# Tuning a minibinder against a bacterial DUF3127 protein

The target is a bacterial DUF3127 domain-containing protein. The site spans its strands and neighbouring loops, along with an acidic, phenylalanine-bearing C-terminal tail.

Target sequence: MEVSGKVKKVFETQTFDSGFRKRELIVTTEEQYPQHISIEFLQDKVDLLNDIIEGAAVKVSINLRGREWTNPEGVTRYFNSIVGWRLEKMDGQSASAPADMPSVPPVDMSSDSKGEDFDDLPF

Starting binder, 76 residues with three helices: DNYNAAAGAGGLMSERDLLALARYTLNSIRRGDVEMAEDYLIMFEKEAIRSGLANRLMQRISRRLKRLIEEAKARQ

Folding the sequences together gives this model.
């Protein structure tokens, strides 16, 4: 499944100390009624956006992800996302080559000296 | 409102709901549902960021849950 259009915005990478990384890309589709599509890139895929500038024509390979979750009060919510896993520049340039790079270095060295895994949770 | 809602969702996730999601993730680990635990941890991290709640507490919870998931995977 693919989304094609012009890059409207590239957001900064957001991180968790767990090693989780996320970066958002906004693509404006080139149709009669343009759509502004937010596509998230996770983990090592955030690096696909390093060379992407506003106005670039791109084709983004995506997956739709959805989850349902019901909180303790019985309220059910639905969580949908558009997840990018490949990006091609269409503006007369080569597509970015898939690189086999070491993903994230594990920077968390056993930093929390608290011993009990469950005792630090506030529930 | 910096929210971009999922279908059927009411808005940004509150701190209380994030903690409940974290507990749900932990319970999945305890049941041996490692795949579900991985999915819920990713959801917890994404929703914490989206809601502006990726603070020190949530970072610590995420690290603990990640470690527990990795340990559970090693036993399988």
């Amino acid at each position: 499944m693919e989304v094609s259009g012009k890059v409207k915005k590239v957001f900064e990478t957001q991180t968790f100390d767990s090693g989780f990384r996320k970066r958002e890309l906004i693509v404006t589709t080139e149709e009669q009624y343009p759509q502004h599509i937010s596509i998230e890139f996770l983990q090592d895929k955030v690096d696909l956006l390093n060379d992407i500038i506003e106005g670039a024509a791109v084709k983004v390979s995506i997956n739709l992800r959805g989850r349902e979750w019901t909180n303790p009060e019985g309220v059910t919510r639905y969580f949908n996302s558009i997840v990018g896993w490949r990006l091609e520049k269409m503006d007369g340039q080569s597509a970015s080559a898939p690189a086999d790079m070491p993903s994230v270095p594990p920077v968390d060295m056993s930093s929390d000296s608290k011993g009990e895994d469950f005792d630090d949770l506030p529930f | 409102d910096n929210y971009n809602a999922a279908a059927g969702a009411g808005g940004l996730m509150s701190e209380r709901d994030l903690l409940a999601l974290a507990r749900y993730t932990l319970n999945s680990i305890r049941r041996g549902d490692v795949e579900m635990a991985e999915d819920y941890l990713i959801m917890f991290e994404k929703e914490a960021i989206r809601s502006g709640l990726a603070n020190r507490l949530m970072q610590r919870i995420s690290r603990r849950l990640k470690r527990l998931i990795e340990e559970a995977k090693a036993r399988q």

No experiment stands behind the structures or binding outcomes here; both are predictions. Each mutant is compared with the parent sequence, meaning the best design so far, and only improvements are carried forward. All mutations are in the binder, and target residues are always labelled as such.

## Helices 1 and 3

The p.Tyr24Leu mutant is expected to bind as well as the parent sequence. Tyrosine rests against target Trp69, whereas leucine only grazes it. A new salt bridge from binder Asp17 to target Arg77 may offset the lost packing.

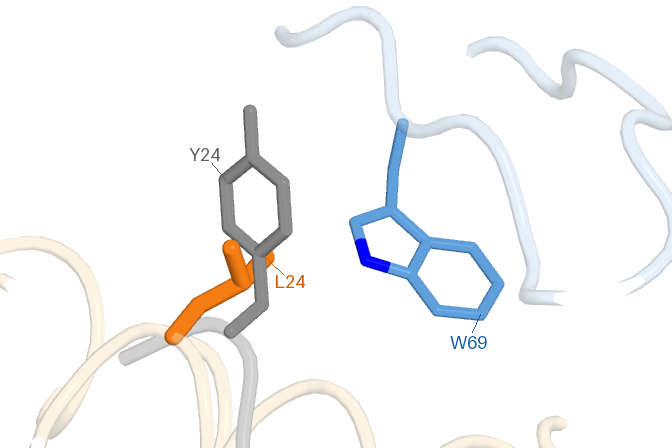
The p.Tyr24Leu site with target Trp69, showing the old side chain in gray, the new one in orange and the target in blue. Dashes in these pictures mark polar contacts in a single prediction; only those that persist from model to model count as bonds in the text.

Next is p.Leu68Met, whose predicted binding is on par with the parent's. Leucine touches Asp117 and Phe118 in the target's tail, while methionine finds no lasting partner and the binder shifts. Those contacts seem dispensable here.

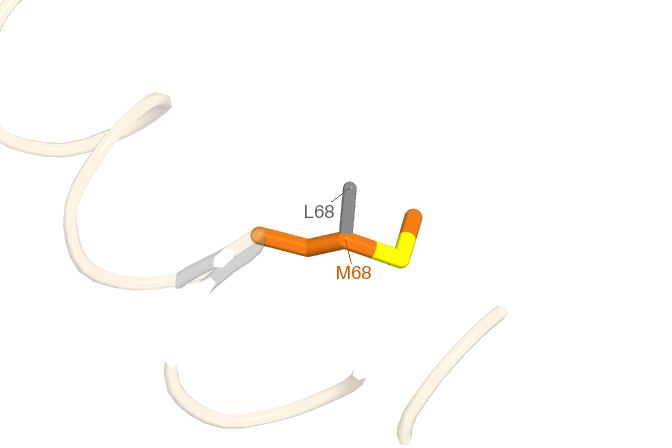
The p.Leu68Met site, with the old binder overlaid on the new pose.

With p.Arg23Glu, computed binding comes out about equal. Arginine lies against target Phe123 and glutamate does not. The binder moves and also loses packing on target Phe118 and Pro122, again suggesting some tolerance along the tail.

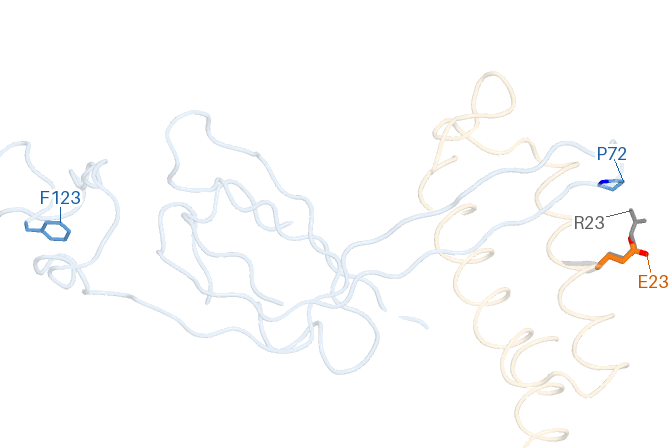
The p.Arg23Glu site with target Pro72 and Phe123.

When p.Leu57Val and p.Gln59Leu are introduced together, predicted binding weakens. The shorter Val57 lets go of target Pro122. Leu59 still meets target Phe16 but cannot make glutamine's hydrogen bond to the backbone of target Asp17. The pose shifts, and either mutation could be responsible.

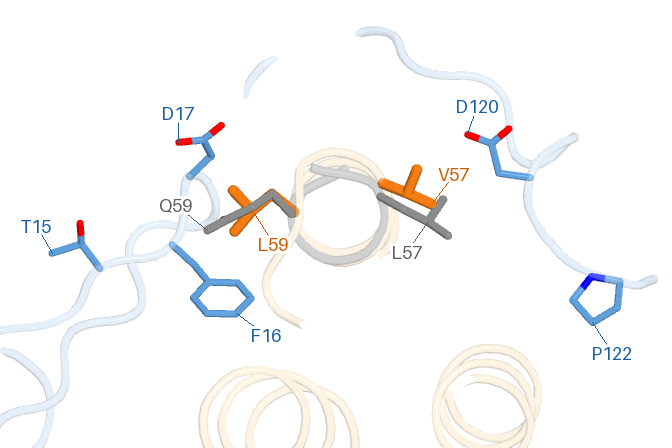
The p.Leu57Val and p.Gln59Leu sites with target Phe16, Asp17 and Pro122.

Against the parent sequence, p.Arg64Leu is modelled as equivalent. Salt bridges to target Asp117 and Asp120 disappear, but leucine keeps target Leu121 and adds target Phe118. Nonpolar packing plausibly substitutes for the charge pairing.

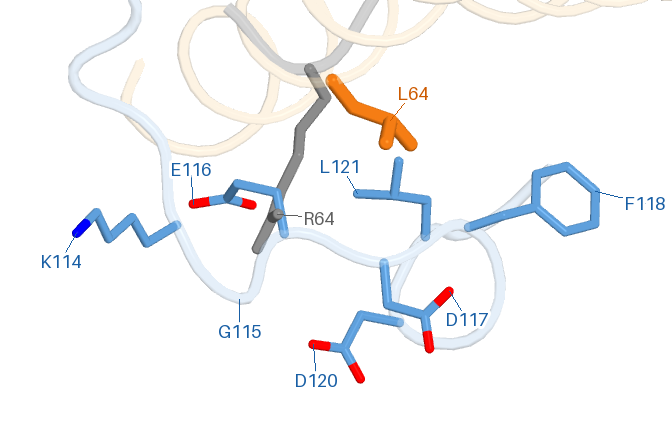
The p.Arg64Leu site with target Asp117, Phe118, Asp120 and Leu121.

## Around target Phe16 and Ser18

The p.Glu45Ile mutant is predicted to bind far more tightly, and it becomes the parent sequence. On helix 2, glutamate lies against target Phe16 and Phe20 and hydrogen-bonds to target Ser18. Isoleucine gives up that bond but keeps both rings. The likely benefit is that a hydrocarbon side chain covers this aromatic patch without the cost of stripping water from a carboxylate.

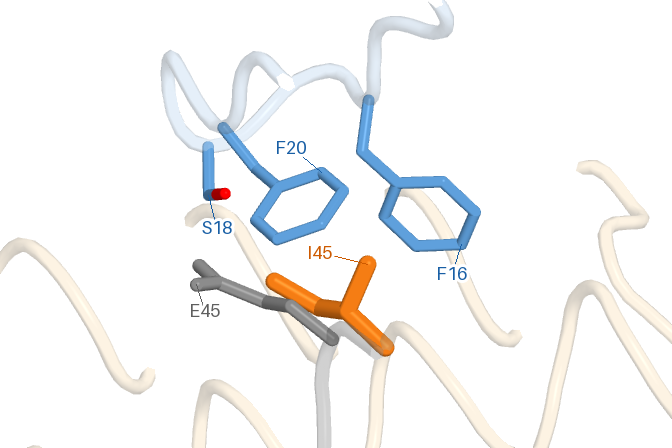
The p.Glu45Ile site with target Phe16, Ser18 and Phe20.

For p.Lys66Asp, on helix 3, modelled binding is much weaker than the parent's. Lysine reaches target Ser18, which the short aspartate hardly does, and binder Gln59 loses its hold on target Asp17. Poorer support for this target loop may explain the drop.

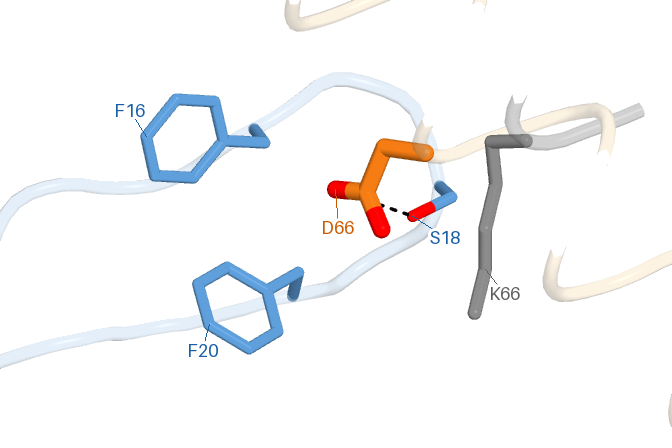
The p.Lys66Asp site with target Phe16, Ser18 and Phe20.

With p.Arg63Asp and p.Leu68Val, predicted binding comes out far weaker. Position 63 trades a salt bridge with target Asp17 for contact with target Ser18, placing an acid near an acid. Val68 loses target Phe118, and helix 1 sheds tail contacts as the binder moves. Repulsion is plausible, though the pair does not isolate it.

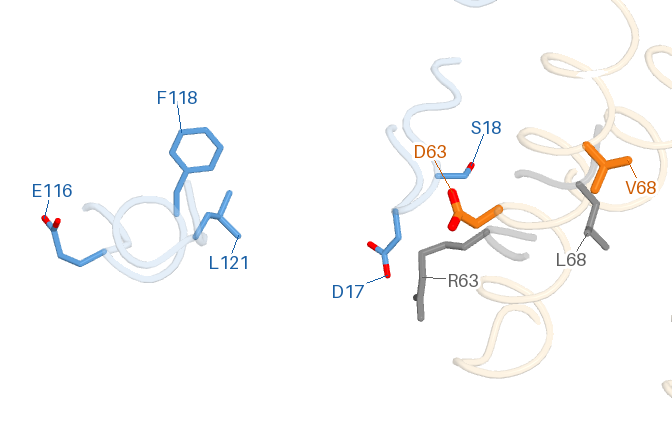
The p.Arg63Asp and p.Leu68Val sites with target Asp17, Ser18 and Phe118.

## Around target Trp69, and the binder's ends

Introducing p.Met13Glu weakens computed binding. This loop methionine leans on target Trp69, whereas glutamate makes no stable contact. Binder Leu12 moves onto target Trp69 and Phe79, apparently without making up the loss.

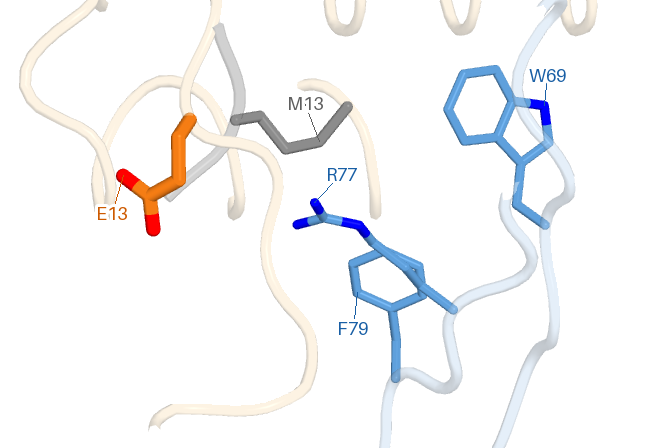
The p.Met13Glu site with target Trp69, Arg77 and Phe79.

Relative to the parent sequence, p.Met13Gln plus p.Glu71Arg is predicted to bind less well. Gln13 also loses target Trp69. On helix 3, Glu71 only brushes target Gly115 and Glu116, while Arg71 forms a salt bridge with target Asp117. The effects cannot be separated, but both position 13 mutants fit a preference for a hydrophobic side chain.

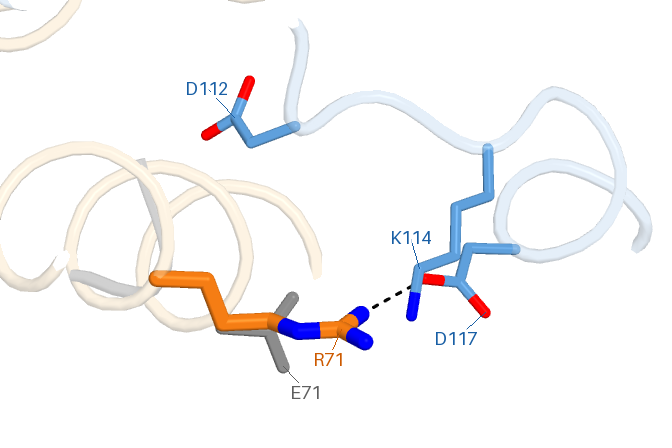
The p.Glu71Arg site with target Asp112, Lys114 and Asp117, the old binder overlaid on the new pose.

The mutant carrying p.Asp1His and p.Tyr40Met is expected to bind more tightly, and both mutations join the parent sequence. Position 1 has no steady target contact either way. On helix 2, Tyr40 touches target Trp69 and hydrogen-bonds to the backbone of target Glu68; methionine instead lies along target Arg67, joined by binder Met36. That points toward position 40, although neither mutation is tested alone.

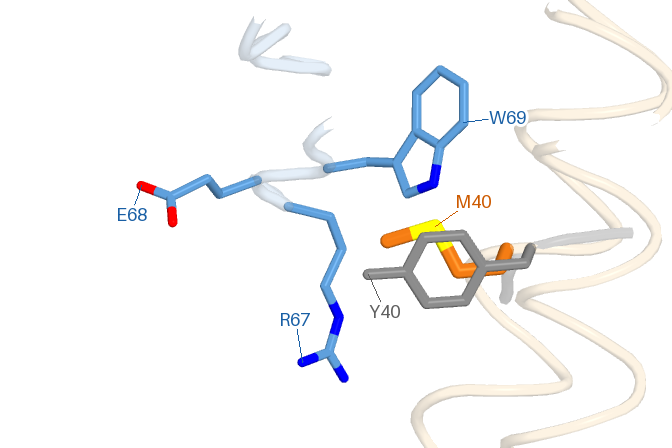
The p.Tyr40Met site with target Arg67, Glu68 and Trp69.

In the case of p.Gly11Asp, predicted binding matches the parent's. This loop position keeps its backbone hydrogen bond to target Arg77 and adds a salt bridge to it, with a shift in pose. Competition from water may leave that bridge worth little.

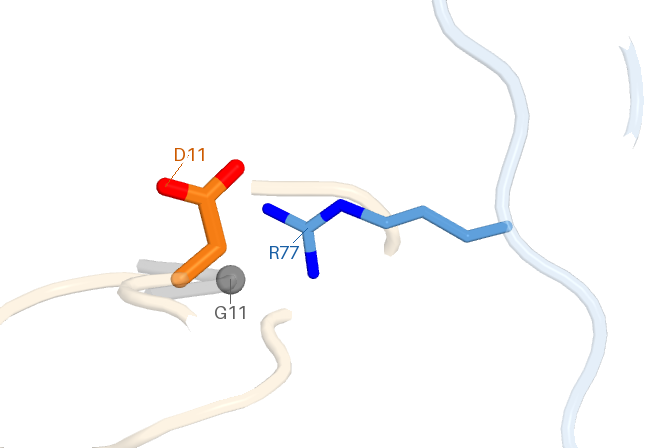
The p.Gly11Asp site with target Arg77.

## The helices across the target's strands and loops

With p.Leu21Phe and p.Ile42Ser, modelled binding comes out much weaker. Phe21 keeps target Trp69 and adds target Phe79, while Ser42, like isoleucine, only skims target Phe20 and Leu42. The binder shifts, and its Asp39 no longer lies against target Arg67. The larger ring may crowd the interface, or serine may undermine the binder's own packing.

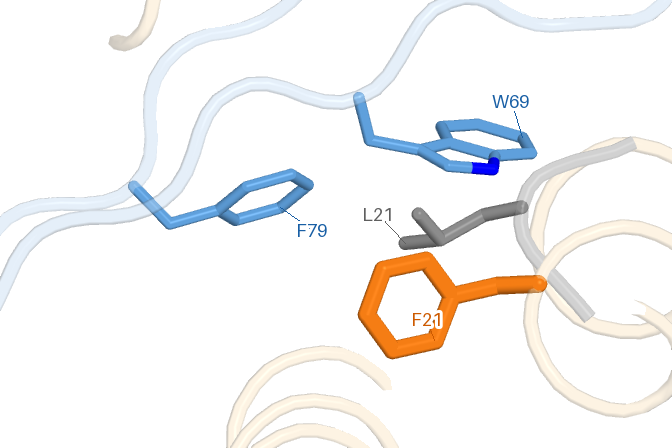
The p.Leu21Phe site with target Trp69 and Phe79.

When the reversion p.Ile45Glu is introduced, predicted binding falls sharply. Glutamate still touches target Phe16 and Phe20 and recovers its hydrogen bond to target Ser18, and further contacts appear elsewhere. The loss despite these gains supports the idea that charge is costly against these rings.

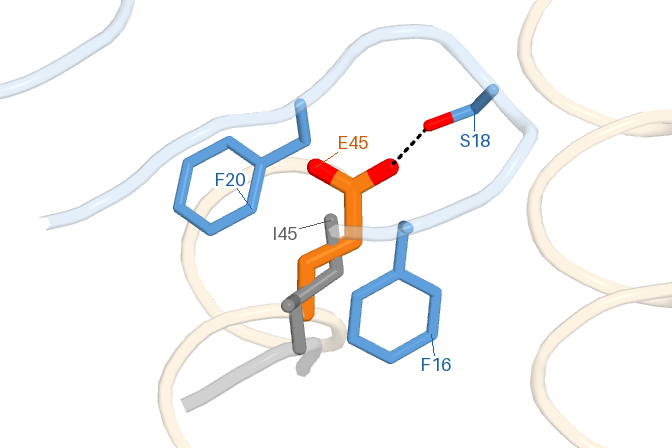
The p.Ile45Glu site with target Phe16, Ser18 and Phe20.

Set against the parent sequence, p.Ala20Thr with p.Lys66Arg is computed to be far worse. Threonine keeps alanine's partners, target Trp69 and Pro72, but binder Asp17 loses its hydrogen bond to target Asn71. Arg66 retains little of lysine's contact with target Ser18. Extra bulk at 20, a poorer fit at 66, or both could be the cause.

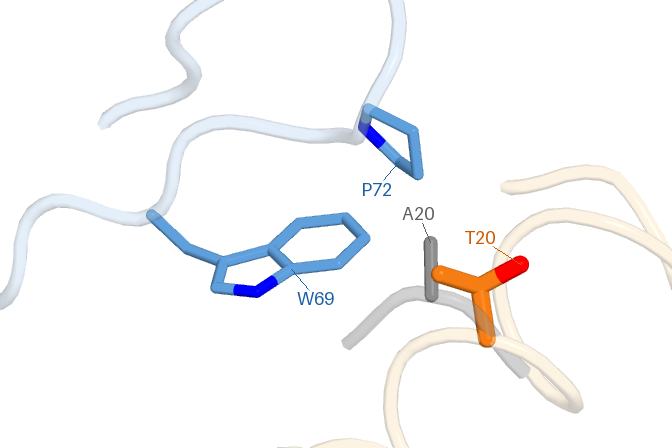
The p.Ala20Thr site with target Trp69 and Pro72.

The p.Arg63Leu mutant is expected to bind about as well as the parent. The pose shifts and the salt bridge to target Asp17 gives way to a glancing contact. Losing that bridge is therefore unlikely, by itself, to explain the earlier drop with p.Arg63Asp and p.Leu68Val.

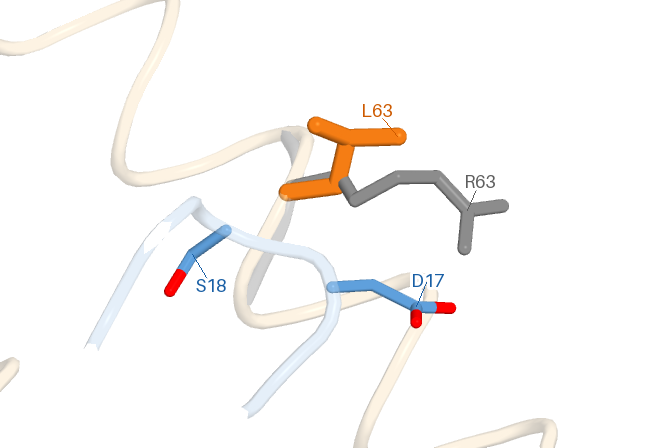
The p.Arg63Leu site with target Asp17 and Ser18, the old binder overlaid on the new pose.

For p.Leu21Val, predicted binding is far weaker than the parent's. Valine still touches target Trp69, but the binder resettles: its Asp17 loses the bond to target Asn71, and its Met36 and Met40 leave target Arg67. Leucine's shape probably helps seat the helices, which also fits the phenylalanine result.

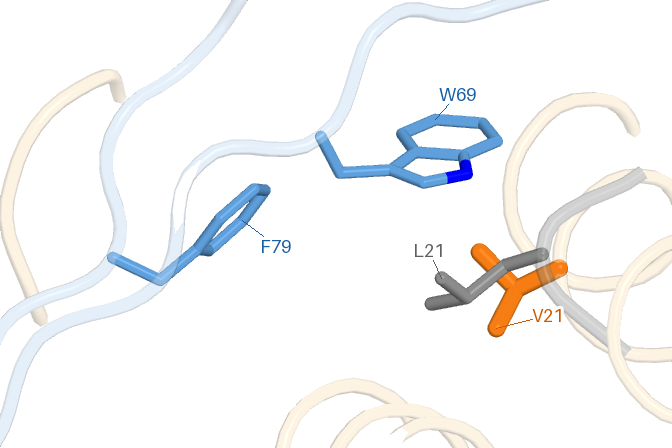
The p.Leu21Val site with target Trp69 and Phe79.

With p.Met43Ile, computed binding comes out stronger, and the mutation is kept. Methionine contacts target Phe79, while isoleucine spans target Phe79 and Arg67, and binder Asp17 regains contact with target Trp69. The branched, less flexible side chain may fill this space more snugly.

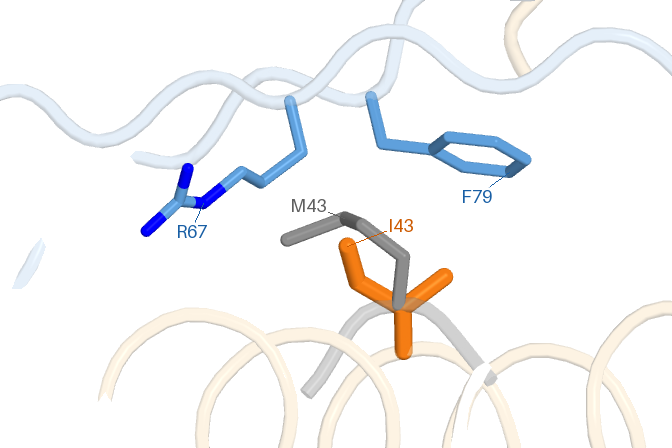
The p.Met43Ile site with target Arg67 and Phe79.

## Helix 1 and the target's tail

Introducing p.Arg23Lys leaves predicted binding essentially unchanged, so arginine stays. Both long side chains rest on target Phe123. New contacts from binder Ile42 to target Leu42 and binder Lys46 to target Glu40 bring no evident benefit.

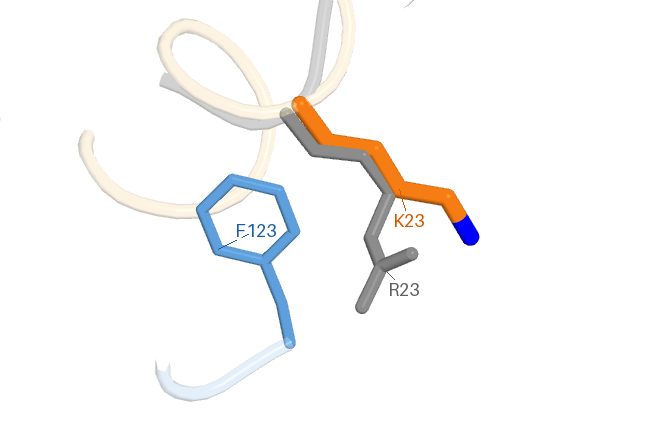
The p.Arg23Lys site with target Phe123.

## The whole interface

The best design carries p.Asp1His, p.Tyr40Met, p.Met43Ile and p.Glu45Ile. Its interface is modelled with confidence, and it is predicted to bind far better than the starting binder.

Final sequence: HNYNAAAGAGGLMSERDLLALARYTLNSIRRGDVEMAEDMLIIFIKEAIRSGLANRLMQRISRRLKRLIEEAKARQ

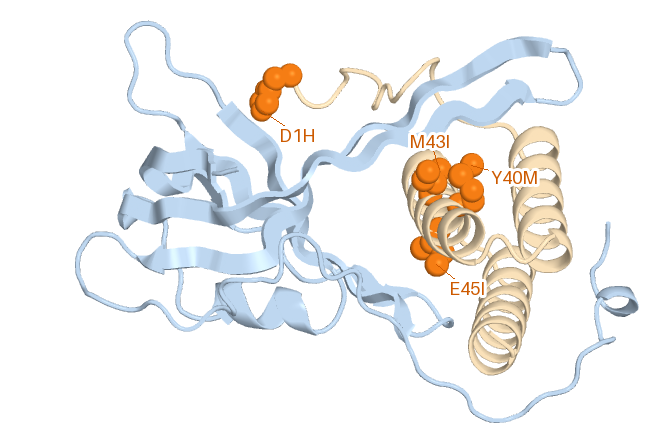
The final complex, with the target pale blue, the binder pale orange and side chains that differ from the start as orange spheres.

The predictions favor well-fitted hydrophobic side chains over the target's aromatic patches. The clearest case is binder Ile45 against target Phe16 and Phe20. Binder Ile43 suits target Arg67 and Phe79, probably helped by binder Met40, while target Trp69 is best served by binder Met13 and Leu21.

Around that core, the favored design retains binder Asp39 paired with target Arg65 and Arg67, binder Lys46 with target Glu40, and binder Gln59 and Lys66 on the target's Asp17–Ser18 loop. Keeping binder Ala20 small is prudent, though that evidence comes from a double mutant. Binder positions 11, 23, 24, 63, 64 and 68 each tolerate at least one substitution.

The predictions argue against glutamate at binder position 45, polar residues at 13, valine at 21 and acids facing the target's Asp17–Ser18 loop. An added salt bridge or hydrogen bond is not enough reason to keep a mutation, since the modelled gains here accompany nonpolar side chains that fit the target's surface.